The target was a DUF1439 domain-containing protein from Lysobacter, possibly a single domain of it. Its binding site combined leucines and valines from helices, strands and loops with a glycine-rich loop and a few charged side chains.

Target sequence: MLGSQVTFTHPQLQHALDRQFPRRFERLGGLVSFDLSDPTLSIPYNAQRLRLEFDTDFSVAGGRSTKGHFAISSALRYDPGTRGLHLQDPVIESLDLDVDRLGEGLDSSAREVLQAWLSEYARHEPVYRLGDSLVERIAGRQINSTTIQNGVVVLDLGQ

Starting design, a 92-residue minibinder: MSRKEAKKKAKKQIKLAKKAIKRLKKNKDKFNQHPDPGLRFDVTYSNLKSREKFFKSKLSKVKSGTFTKADERDLRLIMAFFASFLKRVYAV

Backbone model:
């Protein structure tokens, strides 16, 4: 009998993020784009949510490209369809863009673009894909919960 | 917003894009001499045409009844970014 828990450590998750980024995303029919790079994951010992930070380069057609910093917090969930861990209920903690380059009063619009992207990303893309051998080990098992505790991510398996 | 309101807003934005293109063509030398490469004539023309195309696409969706809540959000957001771009164009 396998144990009732599978854990994922900070180095495992950070490595998976390092392989996915940098990435460019386009929104609004290509009129808005942003690059996310240099992902930095934090799982504080007493926290129940991870923190994920990016350098960002935000661009609007006809506007100036703006560099900045983008930070989120999130729980995690396992998705059997993608065989991976997804962000769950992600929240933008900070968005720092150069307002002079972005345009007066557009920081809330940029935040709304990133919020919409973040929601779609959480629904559709894993931050960490499980390996085939682990997927086979948990196949047919009921996953009771996916939690963040004691600086690690824990999949609690049914039995 | 209502379908009638969305239609009106999309039409207005198309008119603003066309008006800005006319000003751009009348002031071609000033734009080509602008220190910001992003406001040079060819780049500005391309960006104004892209806005015209975007708003025409939204107008078409309103008229055909395929305009969604996501389209409404996108229209509102692009209108805000476009207002900022137009301000830069008219400052040249």

The binder met this site through its second and third helices. Each variant carried mutations to the parent sequence, meaning the best binder design up to that point. All structures and binding outcomes were computational predictions, and none came from an experiment.

## Variant 1

The binder received tryptophan in place of Phe54, which lay against target Leu31, and leucine in place of Arg76, which formed a salt bridge with target Glu112. By the model, this variant was less likely to bind. Neither new residue kept a steady contact, so losing the charge pair, the nonpolar packing or both probably mattered.

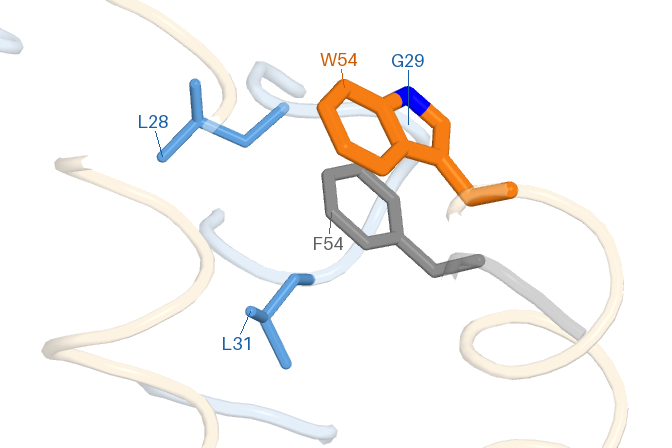
Tryptophan (orange) in place of binder Phe54 (gray), with target Leu28, Gly29 and Leu31 in blue. The close-ups each come from a single predicted structure, whose polar contacts are dashed; the text counts only contacts that most of the models share.

## Variant 2

Proline in place of Arg51 altered a helix 2 residue hydrogen-bonded to the backbone of target Ala61. Tryptophan in place of Phe81 altered a helix 3 residue seated among target Val32, Phe58, Val60, Leu106 and Ser109. Predicted binding became far less likely, and no reliable complex emerged. Proline may have distorted its helix, or tryptophan may have overfilled the hydrophobic pocket.

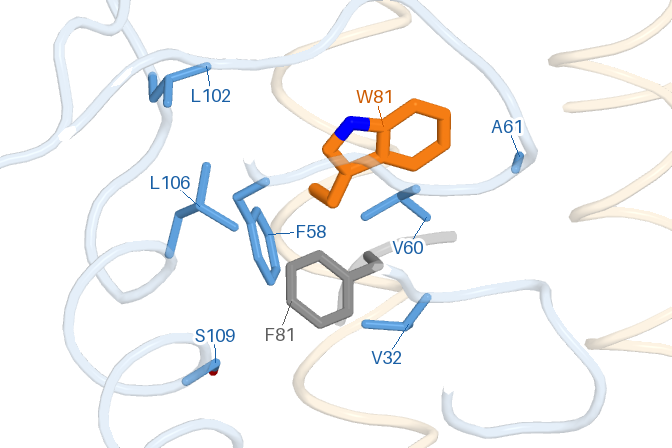
Tryptophan in place of binder Phe81, with target Val32, Phe58, Val60 and Leu106.

## Variant 3

This variant had valine in place of Leu77, tyrosine in place of the pocket residue Phe81 and alanine in place of Arg88. Leu77 had touched target Ser109 and Glu112, while Arg88 had hydrogen-bonded to the backbone of target Gly62. The model rated binding far less likely and could not place the binder with confidence. A buried hydroxyl, reduced packing or the missing hydrogen bond could each have contributed.

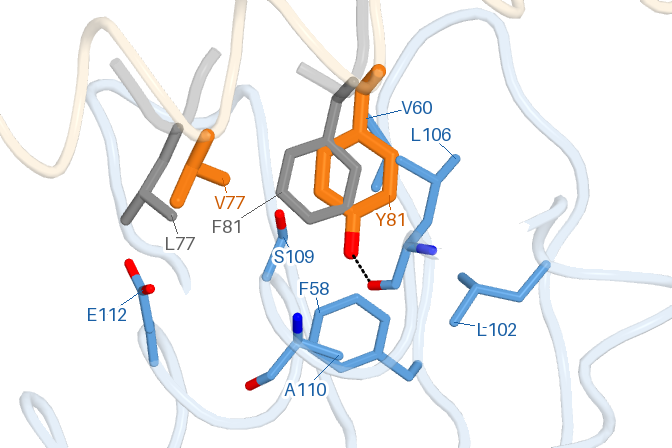
Tyrosine in place of binder Phe81 and valine in place of Leu77, with target Val60, Leu106, Ser109 and Glu112.

## Variant 4

Helix 3 took glutamine in place of Arg73, which grazed target Glu112 and Ala116, and valine in place of Ile78, which contacted target Leu28 and Leu31. The modelled likelihood of binding was about the same, and the parent sequence stayed. Valine reached both leucines, suggesting that a smaller nonpolar residue sufficed.

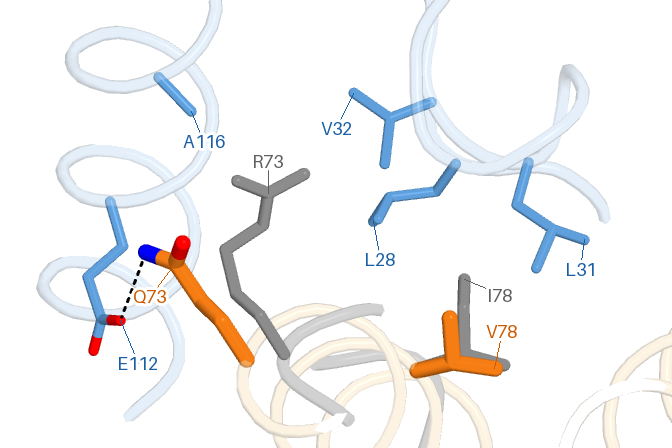
Valine in place of binder Ile78 and glutamine in place of Arg73, with target Leu28, Leu31, Glu112 and Ala116.

## Variant 5

The mutations were isoleucine in place of Arg76, phenylalanine in place of Leu77 and leucine in place of Phe81. The first two positions had contacted target Glu112, and the third had filled the pocket. The result was far less likely to bind, by the model. Binder Phe77 reached widely across the hydrophobic surface, but Leu81 kept only target Val60 and Leu106, and the salt bridge vanished. The added packing apparently could not offset these losses.

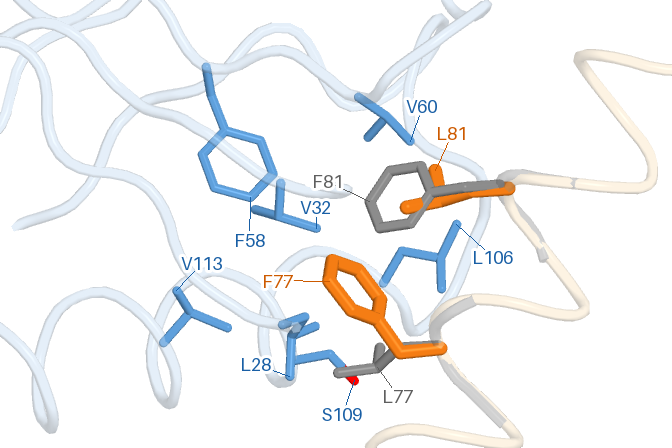
Phenylalanine in place of binder Leu77 and leucine in place of Phe81, with target Phe58, Val60 and Leu106 and the old binder overlaid on the new pose.

## Variant 6

The binder carried tyrosine in place of Phe54, beside target Leu31, and lysine in place of Phe85, which rested on target Gly62. Binding was computed to be far less likely. Tyr54 moved to target Leu28 and Gly29, while Lys85 hardly reached Gly62. A charged side chain may have covered the glycine loop poorly, although the tyrosine could also have been responsible.

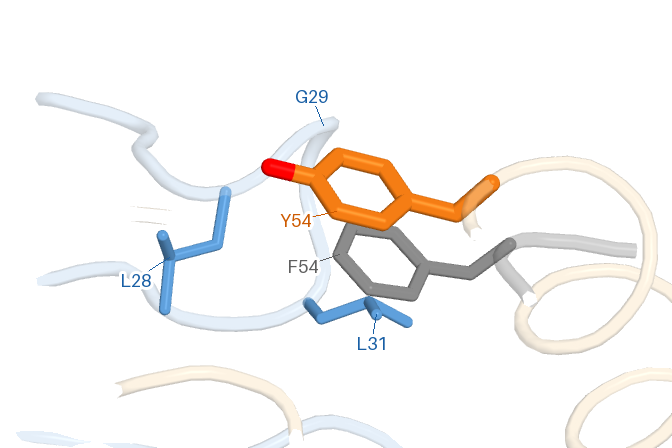
Tyrosine in place of binder Phe54, with target Leu28, Gly29 and Leu31.

## Variant 7

Leucine in place of Asn47 changed a contact with target Ala61 and Gly62, and serine in place of Asp74 changed one with target Leu28. The model found this variant more likely to bind, and it became the parent sequence. The binder shifted, setting its Leu47 against target Gly30 and Leu31 and its Leu39 against target Gly62, while Ser74 made no lasting contact. The new nonpolar packing may explain the gain, though neither mutation was tested alone.

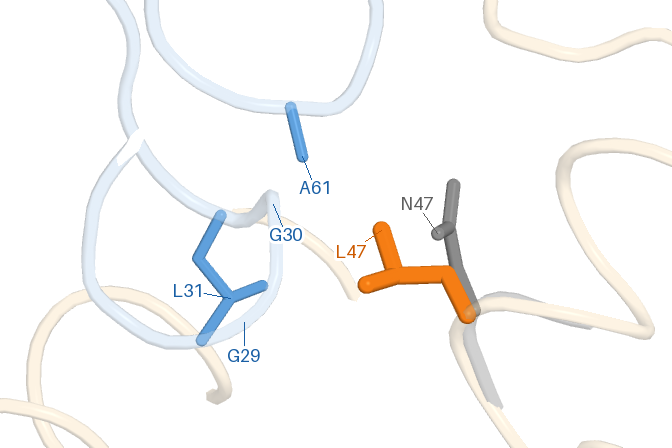
Leucine in place of binder Asn47, with target Gly30, Leu31 and Ala61 and the old binder overlaid on the new pose.

## Variant 8

Next came valine in place of Ile78, which touched target Leu28 and Leu31, and glutamine in place of Arg88, which bonded to the backbone of target Gly62. This pair made predicted binding far less likely. Val78 kept only Leu28, and Gln88 merely skimmed the glycine loop. Because valine had been tolerated in variant 4, albeit in another background, losing the arginine was the likelier cause.

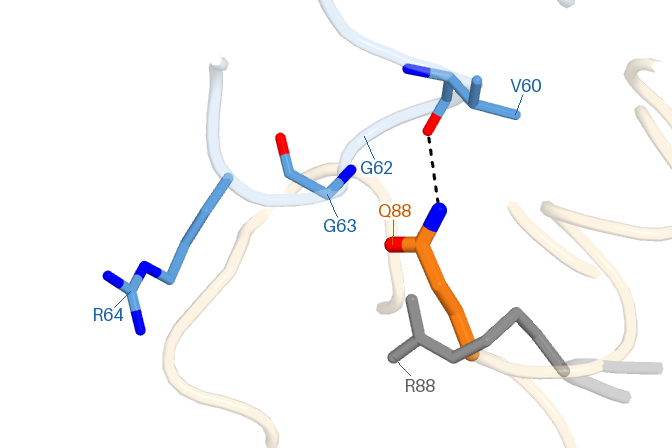
Glutamine in place of binder Arg88, with target Val60, Gly62, Gly63 and Arg64.

## Variant 9

Valine in place of Phe81 removed the ring from the pocket, and histidine in place of Phe85 altered a contact with target Leu31, Ala61 and Gly62. By the model, binding was far less likely, with no dependable pose. Both mutations reduced hydrophobic surface, which plausibly left helix 3 poorly anchored.

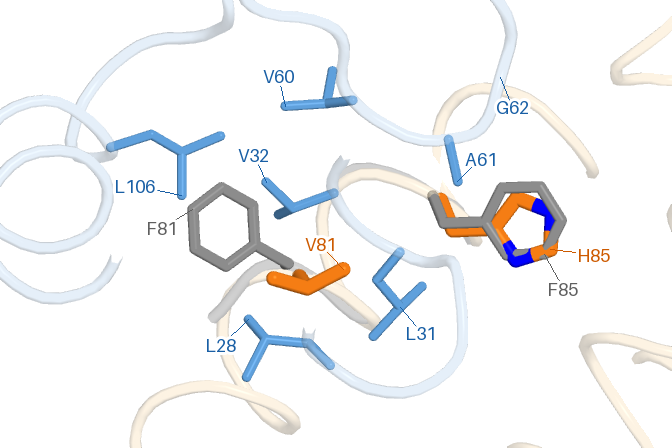
Valine in place of binder Phe81 and histidine in place of Phe85, overlaid on the earlier pose with target Leu31, Val60, Gly62 and Leu106.

## Variant 10

This variant had asparagine in place of Leu47, tyrosine in place of Arg51 and asparagine in place of Ser84. Leu47 and Arg51 had lain along the target loop around Leu31, while Ser84 had grazed target Leu102 and Leu106. It was more likely to bind, by the model, and all three mutations were carried forward. Asn47 returned to target Ala61 and Gly62, and Asn84 met target Leu106. Tyr51 contacted target Leu31 and hydrogen-bonded to the Ala61 backbone, so bridging the two loops may have helped.

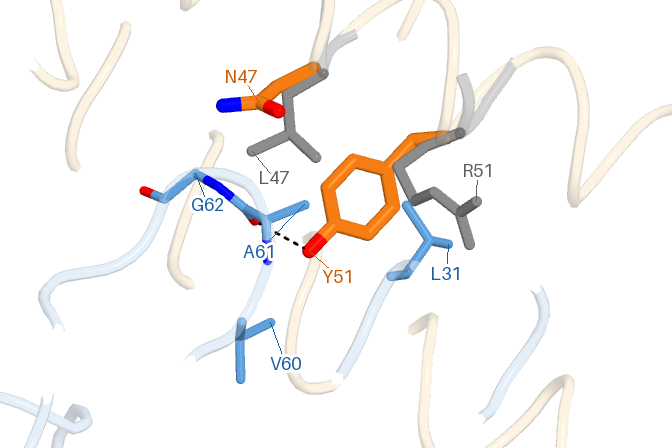
Tyrosine in place of binder Arg51 and asparagine in place of Leu47, with target Leu31, Ala61 and Gly62 and the old binder overlaid on the new pose.

## Variant 11

Phenylalanine in place of Tyr51 took a hydroxyl from the partner of target Ala61, and tyrosine in place of Phe81 added one in the pocket. The model judged binding far less likely and gave no trustworthy complex. Variant 3 shared Tyr81 and fared similarly, suggesting that the pocket disfavored a polar tip.

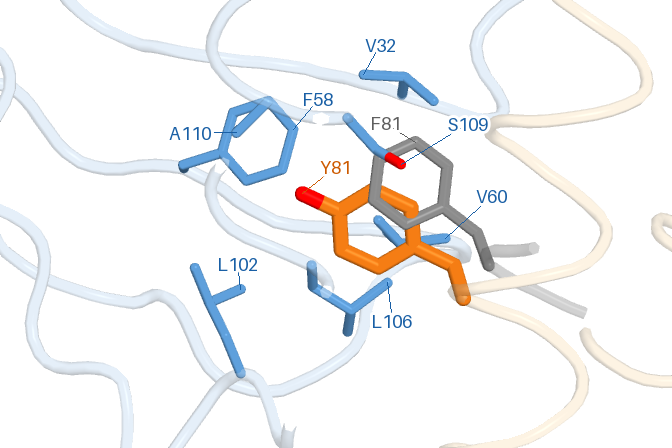
Tyrosine in place of binder Phe81, with target Val32, Phe58, Val60 and Leu106.

## Variant 12

Helix 2 received tryptophan in place of Asn47, which contacted target Ala61 and Gly62, and phenylalanine in place of Ser50, which brushed target Leu31. Binding was predicted to be far less likely. Both rings reached Leu31, but the binder shifted and its Tyr51 lost target Ala61. The added bulk probably displaced the helix.

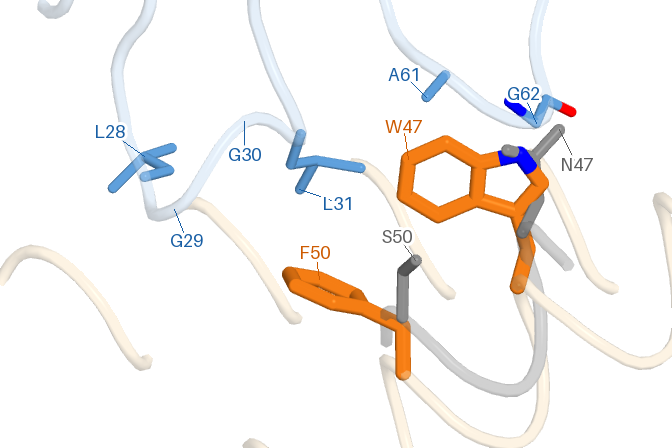
Tryptophan in place of binder Asn47 and phenylalanine in place of Ser50, with target Leu31, Ala61 and Gly62.

## Variant 13

The mutations were phenylalanine in place of Leu77, methionine in place of Ile78 and phenylalanine in place of Asn84. Together, the old residues had touched target Leu28, Leu31, Leu106, Ser109 and Glu112. The variant was far less likely to bind, by the model. The replacements reached additional target residues, but binder Phe81 lost target Val32, hinting at crowding around the pocket.

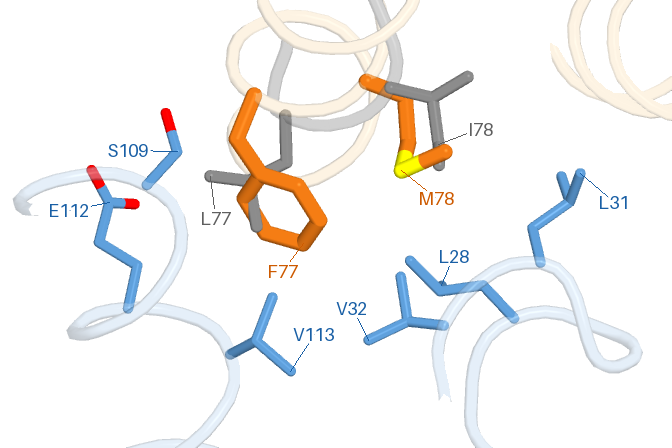
Phenylalanine in place of binder Leu77 and methionine in place of Ile78, with target Leu28, Leu31, Val32 and Val113.

## Variant 14

The binder took tyrosine in place of Arg23, aspartate in place of Ser74 and alanine in place of Ile78. Arg23 had made no stable contact, Ser74 had grazed target Leu28, and Ile78 had rested on target Leu28 and Leu31. Modelled binding became more likely, making this the parent sequence. Asp74 met Leu28, Ala78 scarcely touched either leucine, and Tyr23 stayed off the interface. Binder Asp36 gained a salt bridge with target Arg64. A subtle reseating may have helped, but the contacts did not single out a mutation.

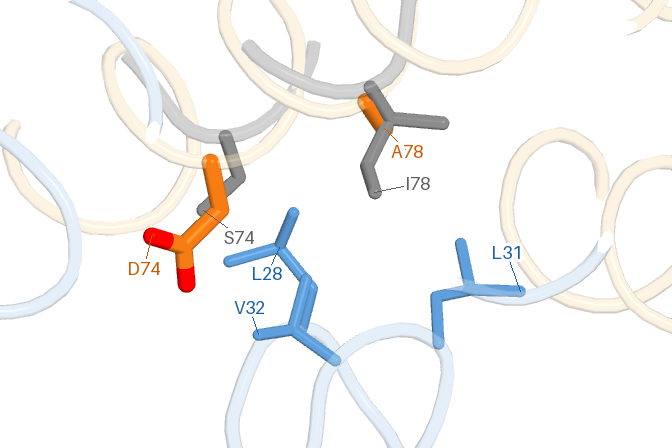
Alanine in place of binder Ile78 and aspartate in place of Ser74, with target Leu28, Leu31 and Val32.

## Variant 15

Phenylalanine in place of Arg73 changed a contact with target Ala116, and alanine in place of Leu77 shortened a residue lying on target Ser109, Glu112 and Val113. The model rated this variant less likely to bind. Neither new residue packed firmly, and binder Arg76 lost its salt bridge, suggesting a looser hold on the target helix.

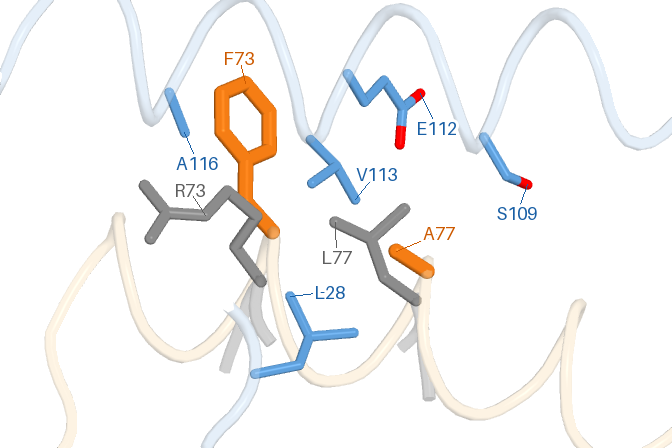
Alanine in place of binder Leu77 and phenylalanine in place of Arg73, with target Ser109, Glu112, Val113 and Ala116.

## Variant 16

Asparagine in place of Phe81 changed the pocket residue, while tyrosine in place of Phe85 and tyrosine in place of Arg88 changed partners of target Gly62. Binding was far less likely, by the model. The binder moved to another surface, around target His10, Ile43 and Val152, probably because the original site had lost its anchors.

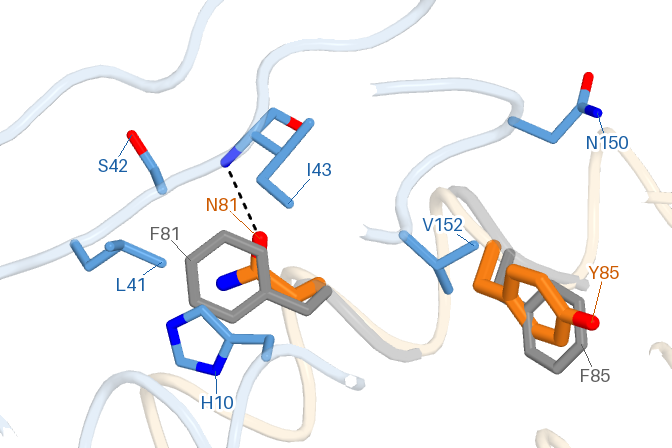
Asparagine in place of binder Phe81 and tyrosine in place of Phe85, with target His10, Ile43 and Val152 and the old binder overlaid on the new pose.

## Variant 17

This variant carried glycine in place of Ala78, asparagine in place of Ala80 and leucine in place of Phe85. Ala78 had brushed target Leu28 and Leu31, Ala80 had brushed target Leu106 and Ser109, and Phe85 had covered target Gly62. It was predicted to be about as likely to bind as the parent sequence, which was kept. Asn80 hydrogen-bonded to Ser109, and Leu85 still covered Gly62, suggesting that position 85 did not require a ring.

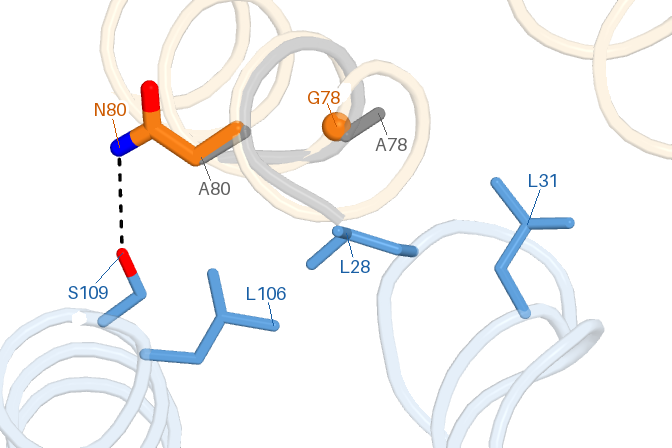
Asparagine in place of binder Ala80 and glycine in place of Ala78, with target Leu28, Leu31, Leu106 and Ser109.

## Variant 18

Glycine in place of Ser50 and serine in place of Ala78 altered light contacts with target Leu31, alongside isoleucine in place of Phe81 in the pocket. The model found binding far less likely. Gly50 and Ser78 remained marginal, and Ile81 retained only target Val60. Poor filling of the pocket was a likely cause, though glycine may also have destabilized helix 2.

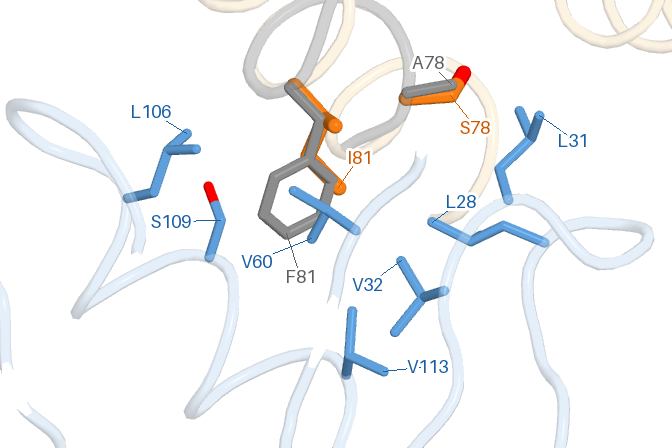
Isoleucine in place of binder Phe81 and serine in place of Ala78, with target Leu28, Val32, Val60 and Leu106.

## Final design and target preferences

Variant 14 was the best overall and, by the model, far more likely to bind than the starting design, with a confidently predicted interface. It carried tyrosine in place of both Arg23 and Arg51, alanine in place of Ile78 and asparagine in place of Ser84.

Final sequence: MSRKEAKKKAKKQIKLAKKAIKYLKKNKDKFNQHPDPGLRFDVTYSNLKSYEKFFKSKLSKVKSGTFTKADERDLRLAMAFFANFLKRVYAV

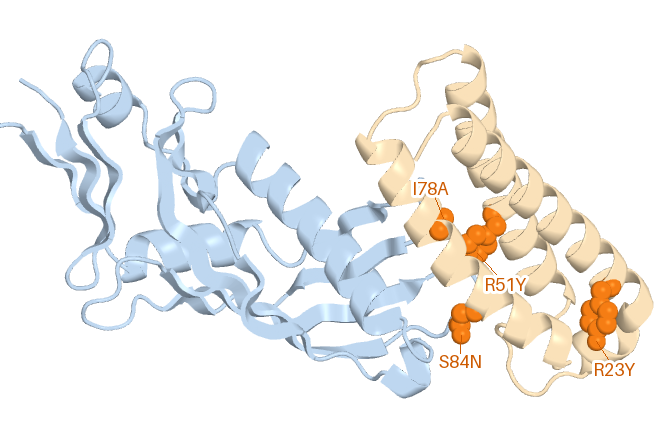
The final complex, with the target pale blue, the binder pale orange and side chains that differ from the start as orange spheres.

The predictions most consistently favored phenylalanine at binder position 81, among target Leu28, Val32, Val60, Leu106, Ser109 and Val113. Every variant that replaced it fared far worse, although each also carried other mutations. Along the target helix, they favored a medium-sized leucine at binder position 77 and arginine at 76, paired with target Glu112.

At the target's glycine loop, the predictions favored backbone hydrogen bonds from binder Tyr51 and Arg88, the latter despite the nearby positive charge of target Arg64, and a nonpolar residue at binder position 85. Binder Phe54 covered target Leu28 and Leu31, while position 78 could be small and position 47 accepted asparagine or leucine in different backgrounds. The predictions disfavored polar or reshaped side chains in the pocket, loss of the interface arginines at 76 and 88, and combinations of bulkier residues at binder positions 47 and 50 or 77, 78 and 84, even when these added contacts.